Engineer: The site on the oxidoreductase ylbE from Candidatus Burkholderia verschuerenii mixes exposed strand backbone, hydrophobic side chains and charges of both signs. How does an antibody Fv accommodate them all?

The target sequence is: MSSMKVLLIGAHGRTGRLIARRLHEQAVPFRALLRKSAHKSEFAAMGAEIVLGDLTHDFSHAFDDITHVVYAAGSAETEGVLQEREIDRDAVMRTADYAKRRRVHQLIVVSALSAYHPERNPLSLRH

The starting Fv is: VH: EVQLQESGAELMKPGASVKISCKATGYTLYHYFFEWIKQRPGHSLEWIGEIDPGYGETYYNEKVKGKVTFTADASSNTAYMQLSSLTSEDSAVYYCARSITYLLYWGQGTTLTVSS VL: DIELTQSPATLSVTPGDSVSLSCRASQSVSTNLHWYQQKSHESPRLLIKYATTLESGIPSRFSGSGSGTDFTLSINSVETEDFGVYFCQQGSSYPYTFGGGTKLDIK

Predicted structure:
């Protein structure tokens, strides 16, 4: 437990917020990758480390000292399904590559697209 | 290797303005929040505020609103703090620091002396 | 603003002694409380993050405990390089704040 550090990608989405709250409730240390500072105080209050990044660019800095990665980006907010599908694939592949290079113990992919296309979520946890 | 290099010591007159720089090496400035901290001689550390250097969004301690302005330049990987309308109460060491809510990397400090 | 109160203000000890430094928050900061050491004419150095997690490269004689409002930094068997001022800092909510510091002096 105390050696575990979770990277939460997609923290500001609906699913991501639920995961963040659960991590906080279970006293699991975690880092949130945020695109903008607008959500910082919400996650800081949960004890999260906060780093900034855009999934369409290099975000490998988020993986420093991380043991587990939870990818929850691309939750359906109504109008963005097609864009989320393309970004999710490239972003998920980058995430897997960074996780492999940093020898992350486990990568879990959970997204709204996974709920619509379950064959595209090979490592999902119970949610 | 991550380093934050601040600009050199400043001796200023009351009423002047000064701009302190903090150059980051070993990482990309806009990947992290960037903090500024003041320490008067014999006093504790005071958080001045922070900047999101990628978007330029800033958060100032209410105690220093109107006194300080933060900026950042992605091309030079450098953050700046400008202090205006200097008084003797602005005499302090000013630190920059990289943040992910705690402050692992600190600049070496810039000493500002304001005397008439 | 969340006020952090550190005690004692000064602690005089002999190398080899073990000490505990207190930081009390005016309201809960959960575990978002960090400890720094500052030696004369130097920048602060992070020791403990999130109340209990030792930063890489910090000697194991340092440890932290607490959550909510009451936090403790412990130094087991103080060494001569440990003398200086210790600060706690909360990152739970704006404005971020520091404690007033505890000076650890040689007796």
């Amino acid at each position: 437990m105390s050696s575990m550090k979770v990277l939460l990608i997609g923290a500001h989405g609906r699913t991501g917020r639920l995961i963040a709250r659960r991590l906080h409730e279970q006293a699991v240390p975690f880092r949130a990758l945020l695109r903008k500072s607008a959500h910082k105080s919400e996650f800081a209050a949960m004890g999260a480390e906060i780093v900034l990044g855009d999934l369409t660019h290099d975000f490998s800095h988020a993986f420093d000292d991380i043991t587990h990665v939870v990818y929850a980006a691309g939750s359906a907010e109504t109008e963005g399904v097609l864009q989320e599908r393309e970004i999710d694939r490239d972003a998920v592949m980058r995430t897997a590559d960074y996780a492999k290079r940093r020898r992350v113990h486990q990568l879990i992919v959970v997204s709204a697209l996974s709920a619509y296309h379950p064959e595209r979520n090979p490592l999902s946890l119970r949610h | 290797e991550v380093q934050l290099q601040e600009s050199g010591a400043e001796l200023m007159k009351p009423g002047a303005s000064v701009k302190i720089s903090c150059k980051a090496t070993g990482y990309t400035l806009y990947h992290y929040f960037f903090e500024w901290i003041k320490q008067r001689p014999g006093h504790s550390l005071e958080w001045i505020g922070e900047i999101d250097p990628g978007y330029g969004e800033t958060y100032y301690n209410e105690k220093v609103k109107g006194k300080v302005t933060f900026t950042a330049d992605a091309s030079s990987n450098t953050a700046y703090m400008q202090l205006s309308s200097l008084t003797s109460e602005d005499s302090a060491v000013y630190y920059c620091a990289r943040s992910i809510t705690y402050l692992l990397y600190w600049g070496q400090g810039t000493t500002l002396t304001v005397s008439s | 603003d969340i006020e952090l109160t550190q005690s004692p203000a000064t602690l005089s000890v002999t190398p080899g002694d073990s000490v505990s430094l207190s930081c009390r928050a005016s309201q809960s900061v959960s575990t978002n409380l960090h400890w720094y050491q500052q030696k004369s004419h130097e920048s602060p150095r992070l020791l403990i993050k999130y109340a209990t997690t030792l930063e890489s490269g910090i000697p194991s004689r340092f440890s932290g405990s607490g959550s909510g409002t009451d936090f403790t930094l412990s130094i087991n068997s103080v060494e001569t390089e440990d003398f200086g001022v210790y600060f706690c800092q909360q990152g739970s909510s704006y404005p971020y704040t520091f404690g007033g510091g505890t000076k650890l002096d040689i007796k």

Analyst: All structures and binding effects here are computed, not measured. Numbering is sequential along each chain, not by an antibody scheme. Each round mutates the reference, the best design so far, and is compared with it.

Engineer: What comes of H to T at VH position 31, in CDR-H1, with S to Y at VL position 92, in CDR-L3?

Analyst: The pair scores far below the reference. VH H31 packs against and hydrogen-bonds to target H61, while its backbone pairs with target L52. VL S92 only grazes target A44 and A45. Threonine may lack the reach, or tyrosine may crowd the helix, but the variant has no reliable pose to tell us.

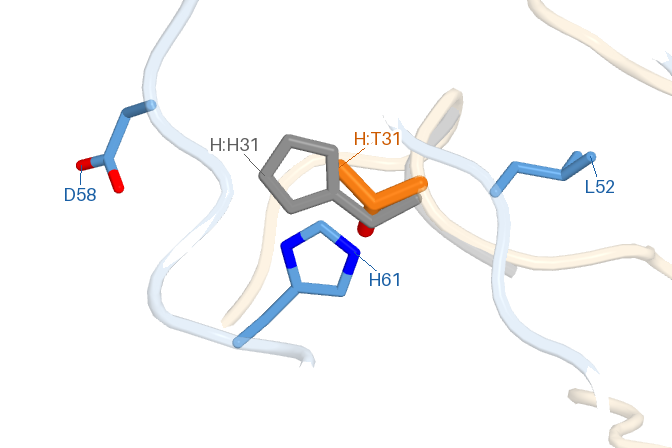
H to T at VH position 31, with the old side chain gray, the new one orange, and target L52, D58 and H61 blue. The close-ups each come from a single predicted structure, whose polar contacts are dashed; the description keeps to bonds found in a majority of the models.

Engineer: And E to V at VH position 50, in CDR-H2, with Y to E at VL position 96?

Analyst: That ranks lower. Both original residues hold target K40, VH E50 by a salt bridge and VL Y96 by a hydrogen bond. The new geometry is uncertain, but moving the acid to VL apparently fails to replace that arrangement.

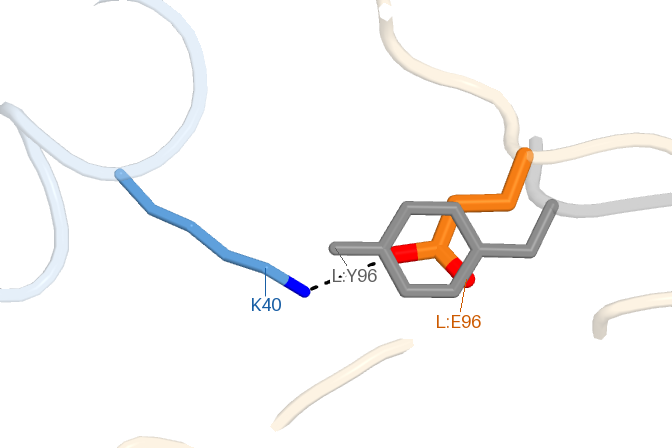
Y to E at VL position 96, with target K40.

Engineer: What about Y to F at position 32 and D to R at position 52, both in VH?

Analyst: Computed binding goes down sharply. VH Y32 rests on target V51 and H61, and VH D52 on target L52. No dependable pose emerges. The missing hydroxyl could matter, as could a long cation near target K36 and K40.

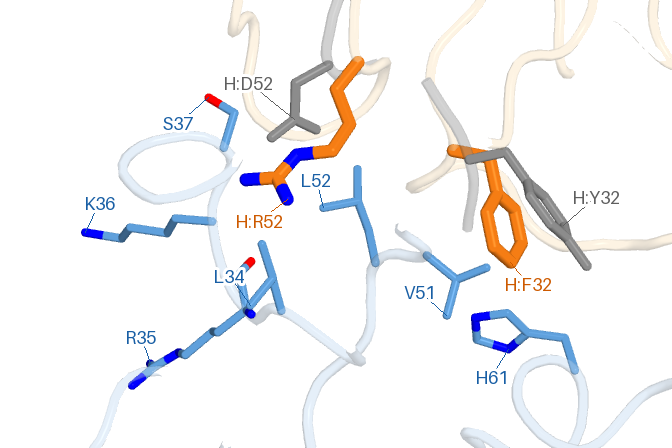
Y to F at VH position 32 and D to R at VH position 52, overlaid on the reference pose near target K36, V51, L52 and H61.

Engineer: Suppose VH takes Y to I at position 32 and Y to V at position 102, in CDR-H3?

Analyst: That is expected to hurt greatly. It removes the ring against target V51 and H61, along with VH Y102, which lies against target E49 and hydrogen-bonds to it. Smaller branched residues probably cover these surfaces poorly, though their placement is unresolved.

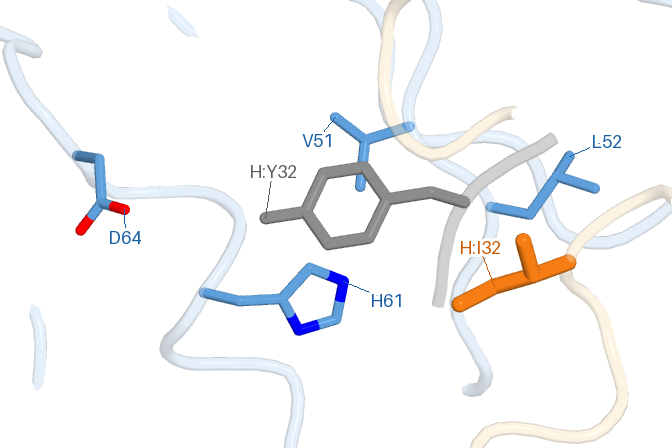
Y to I at VH position 32, with target V51 and H61.

Engineer: How about H to V at VH position 31 with Y to E at VL position 96?

Analyst: It ranks far lower. Valine cannot reproduce histidine's side-chain hydrogen bond to target H61, and the tyrosine that bonds to target K40 is gone too. Without a trustworthy pose, neither loss can be singled out.

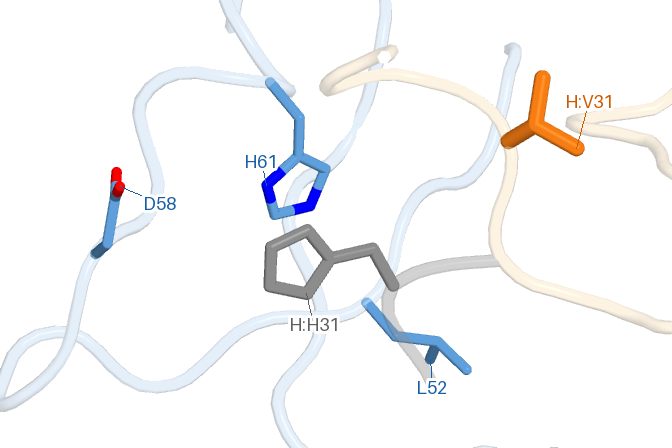
H to V at VH position 31, overlaid on the reference pose near target L52 and H61.

Engineer: What do F to W at position 33 and I to T at position 100 do in VH?

Analyst: They score about level with the reference and are not kept. VH W33 retains phenylalanine's contacts with target S37, K40, I50 and L52, and adds V51. VH T100 hydrogen-bonds to target K40 and I50, but loses isoleucine's packing on E49 and backbone pairing with I50. The backbone bond between VH H31 and target L52 also disappears, so gains and losses plausibly cancel.

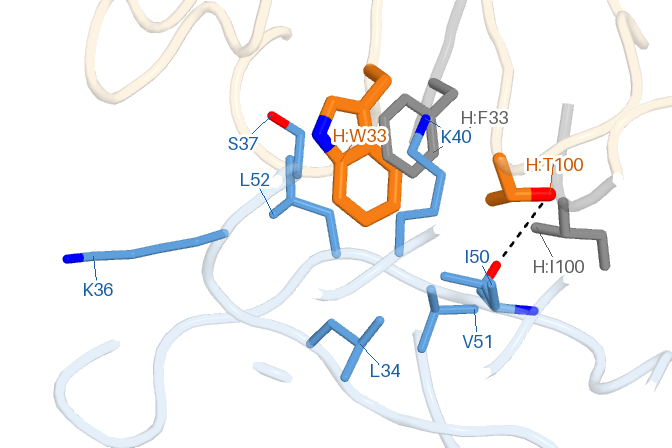
F to W at VH position 33 and I to T at VH position 100, with target K40, I50, V51 and L52.

Engineer: And D to Y at VH position 52 with N to Q at VL position 32, in CDR-L1?

Analyst: These score far below the reference. VH D52 sits against target L52, and VL N32 hydrogen-bonds to the backbone of target A44. Both replacements are larger and may not fit, although the model cannot place this variant confidently.

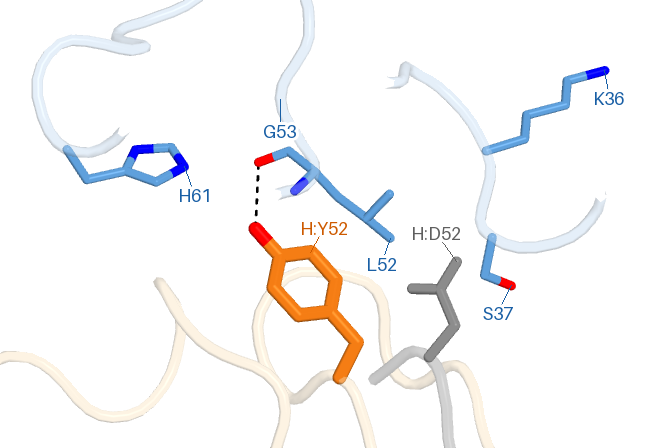
D to Y at VH position 52, with target S37 and L52.

Engineer: What about T to I at VH position 101 and Y to K at VH position 102?

Analyst: Computed binding drops steeply. VH T101 only brushes target A44, A48 and I50, whereas VH Y102 engages target E49. Lysine might seem a natural partner for that acid, but charge may not replace the ring's packing. Isoleucine could also crowd the site; the new contacts are unclear.

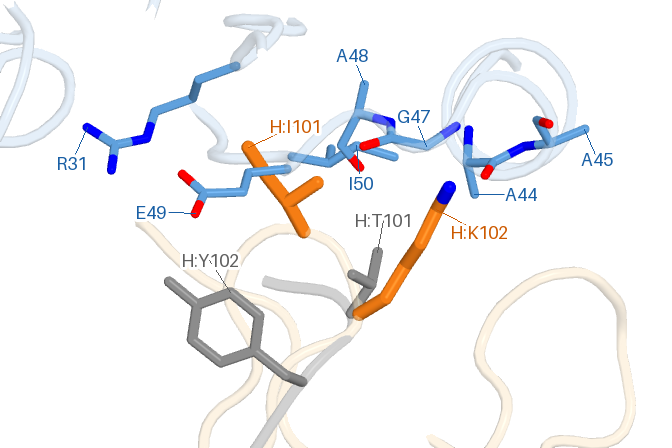
T to I at VH position 101 and Y to K at VH position 102, overlaid on the reference pose near target A44, E49 and I50.

Engineer: How do Y to T at VH position 30 and T to R at VL position 31 fare?

Analyst: They rank higher and become the new reference. VL T31 has no stable contact, while arginine reaches target A27 in a loop. VH position 30 skims target L52 either way, and VH D52 loses its packing there. Arginine's reach may extend the interface, but its effect is not isolated.

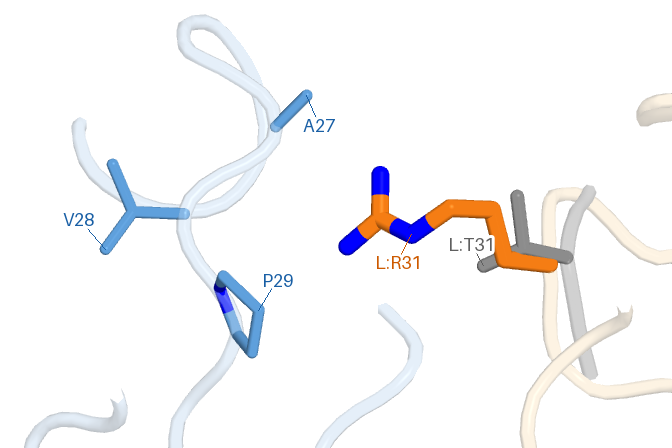
T to R at VL position 31, with target A27, V28 and P29.

Engineer: From there, what of F to M at VH position 34 and T to A at VH position 58?

Analyst: They are expected to help, and both carry forward. Neither position, in CDR-H1 and CDR-H2 respectively, touches the target consistently before or after, so contacts do not explain the gain. An effect on loop shape is possible.

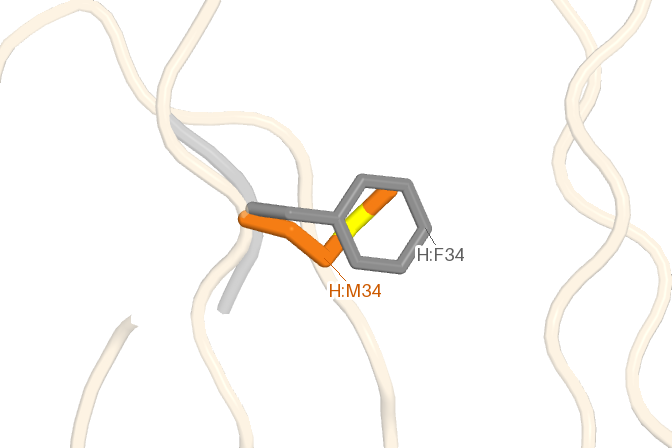
F to M at VH position 34, with no target residue close enough to draw.

Engineer: And E to D at VH position 57 with G to S at VL position 91?

Analyst: Computed binding goes up, and both join the reference. The shorter acid in CDR-H2 keeps the hydrogen bond to target S37. In CDR-L3, serine lightly touches target A45 as well as A44. VH T101 now packs against target A44 and I50, suggesting that the pair allows a closer fit.

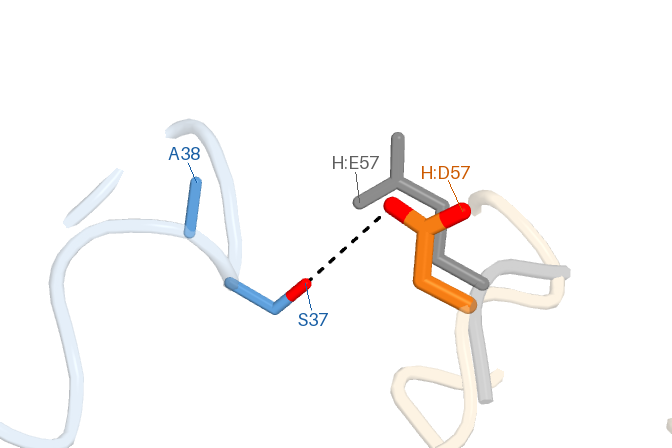
E to D at VH position 57, with target S37 and A38.

Engineer: What follows from F to L at VH position 33 and N to D at VL position 32?

Analyst: The variant scores below the reference. Leucine keeps target K40 and L52 but loses S37 and I50. VL N32 hydrogen-bonds to the backbone of target A44 and A45 in the reference, and aspartate loses those bonds, probably because it lacks the amide donor. New hydrogen bonds elsewhere, to target S37 and K40, apparently do not compensate.

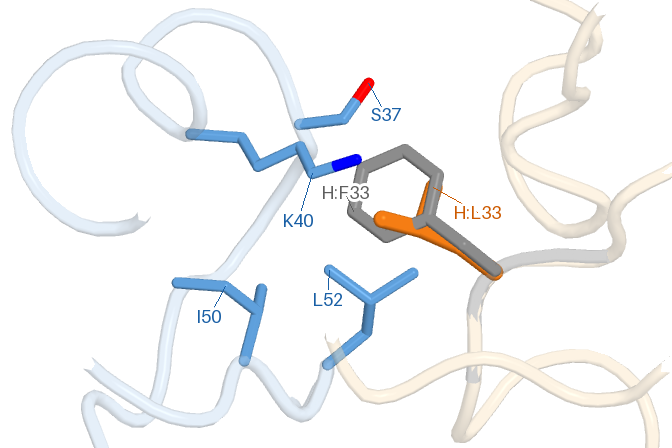
F to L at VH position 33, with target S37, K40, I50 and L52.

Engineer: How about Y to F at position 55 and I to Y at position 100, both in VH?

Analyst: The ranking is essentially unchanged, so the reference stays. Either ring at VH position 55 scarcely meets target R35. VH Y100 preserves backbone pairing with target I50 and adds contacts with target R31 and V51, but packing on I50 is lost. That looks like an even trade.

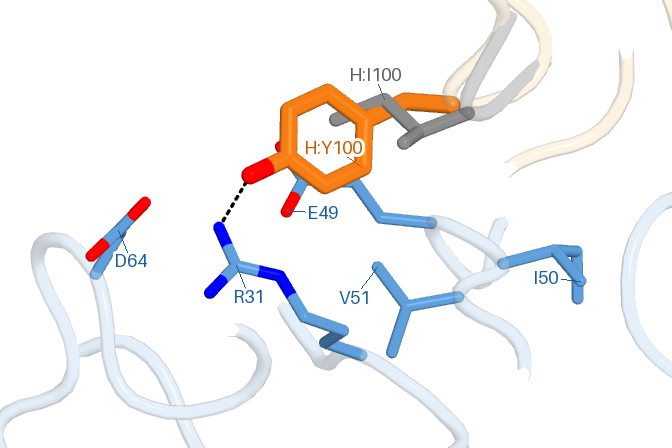
I to Y at VH position 100, with target R31, E49, I50 and V51.

Engineer: And I to D at VH position 100 with Y to N at VH position 102?

Analyst: That ranks far lower. The original residues cover target E49 and I50. Aspartate may be repelled by E49, and asparagine offers no ring to lie against it, though no firm pose supports either explanation.

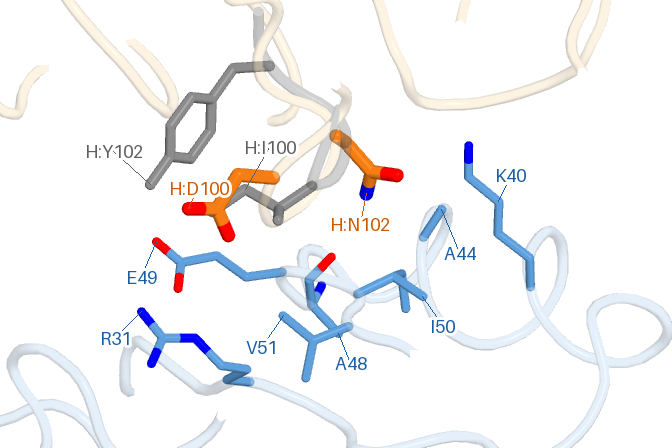
I to D at VH position 100 and Y to N at VH position 102, overlaid on the reference pose near target E49 and I50.

Engineer: What about Y to D at VH position 32 with Y to Q at VL position 94?

Analyst: It is expected to hurt badly. VH Y32 covers target V51 and H61, and VL Y94 leans on target S41 in a helix. The variant's placement is uncertain, but losing both rings and putting a charge beside valine could be costly.

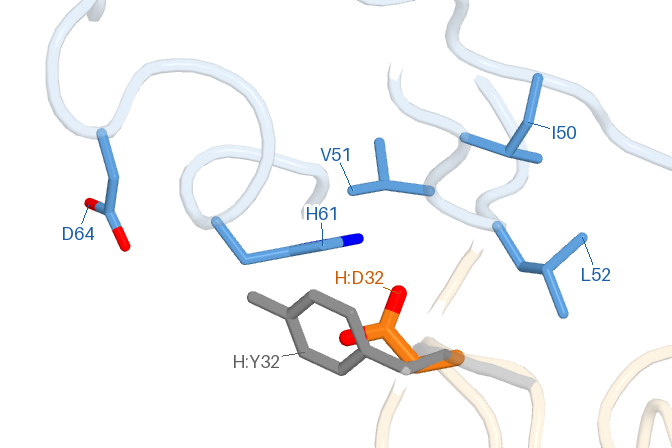
Y to D at VH position 32, overlaid on the reference pose near target V51, H61 and D64.

Engineer: Which design ranks highest overall?

Analyst: The one carrying VH T30, M34, D57 and A58 with VL R31 and S91. It scores far above the start, and its predicted interface is confident.

Its sequence is: VH: EVQLQESGAELMKPGASVKISCKATGYTLTHYFMEWIKQRPGHSLEWIGEIDPGYGDAYYNEKVKGKVTFTADASSNTAYMQLSSLTSEDSAVYYCARSITYLLYWGQGTTLTVSS VL: DIELTQSPATLSVTPGDSVSLSCRASQSVSRNLHWYQQKSHESPRLLIKYATTLESGIPSRFSGSGSGTDFTLSINSVETEDFGVYFCQQSSSYPYTFGGGTKLDIK

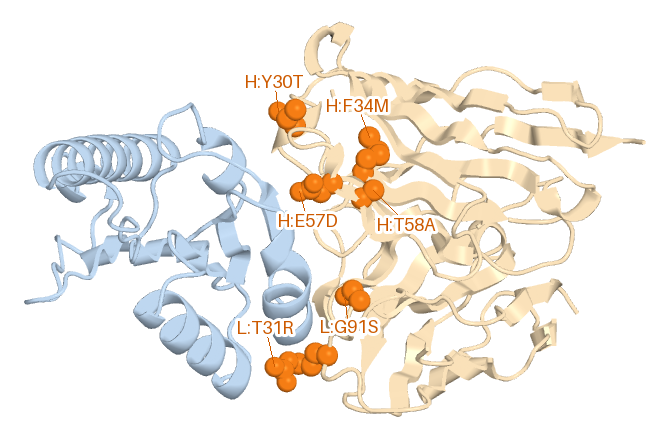
The whole final complex, with the target pale blue, the binder pale orange and side chains that differ from the start as orange spheres.

Engineer: So what does this target want from a binder?

Analyst: The predictions favor preserving the core and adjusting its edges. VH H31 and I100 pair with the backbone of target L52 and I50, while rings at VH H31, Y32, F33 and Y102 cover that strand and target H61. VH E35 and E50 supply acids for target K40, and VL N32 and Y50 hydrogen-bond to target backbone. At the rim, the favored design has a short acid at VH position 57 and a long arginine at VL position 31.

Because mutations come in pairs, individual preferences remain inferences. VH position 100 appears to tolerate threonine or tyrosine. The predictions argue against replacing the core rings with smaller or charged residues, enlarging VH D52, removing the acid at VH position 50, or putting aspartate at VH position 100 or VL position 32.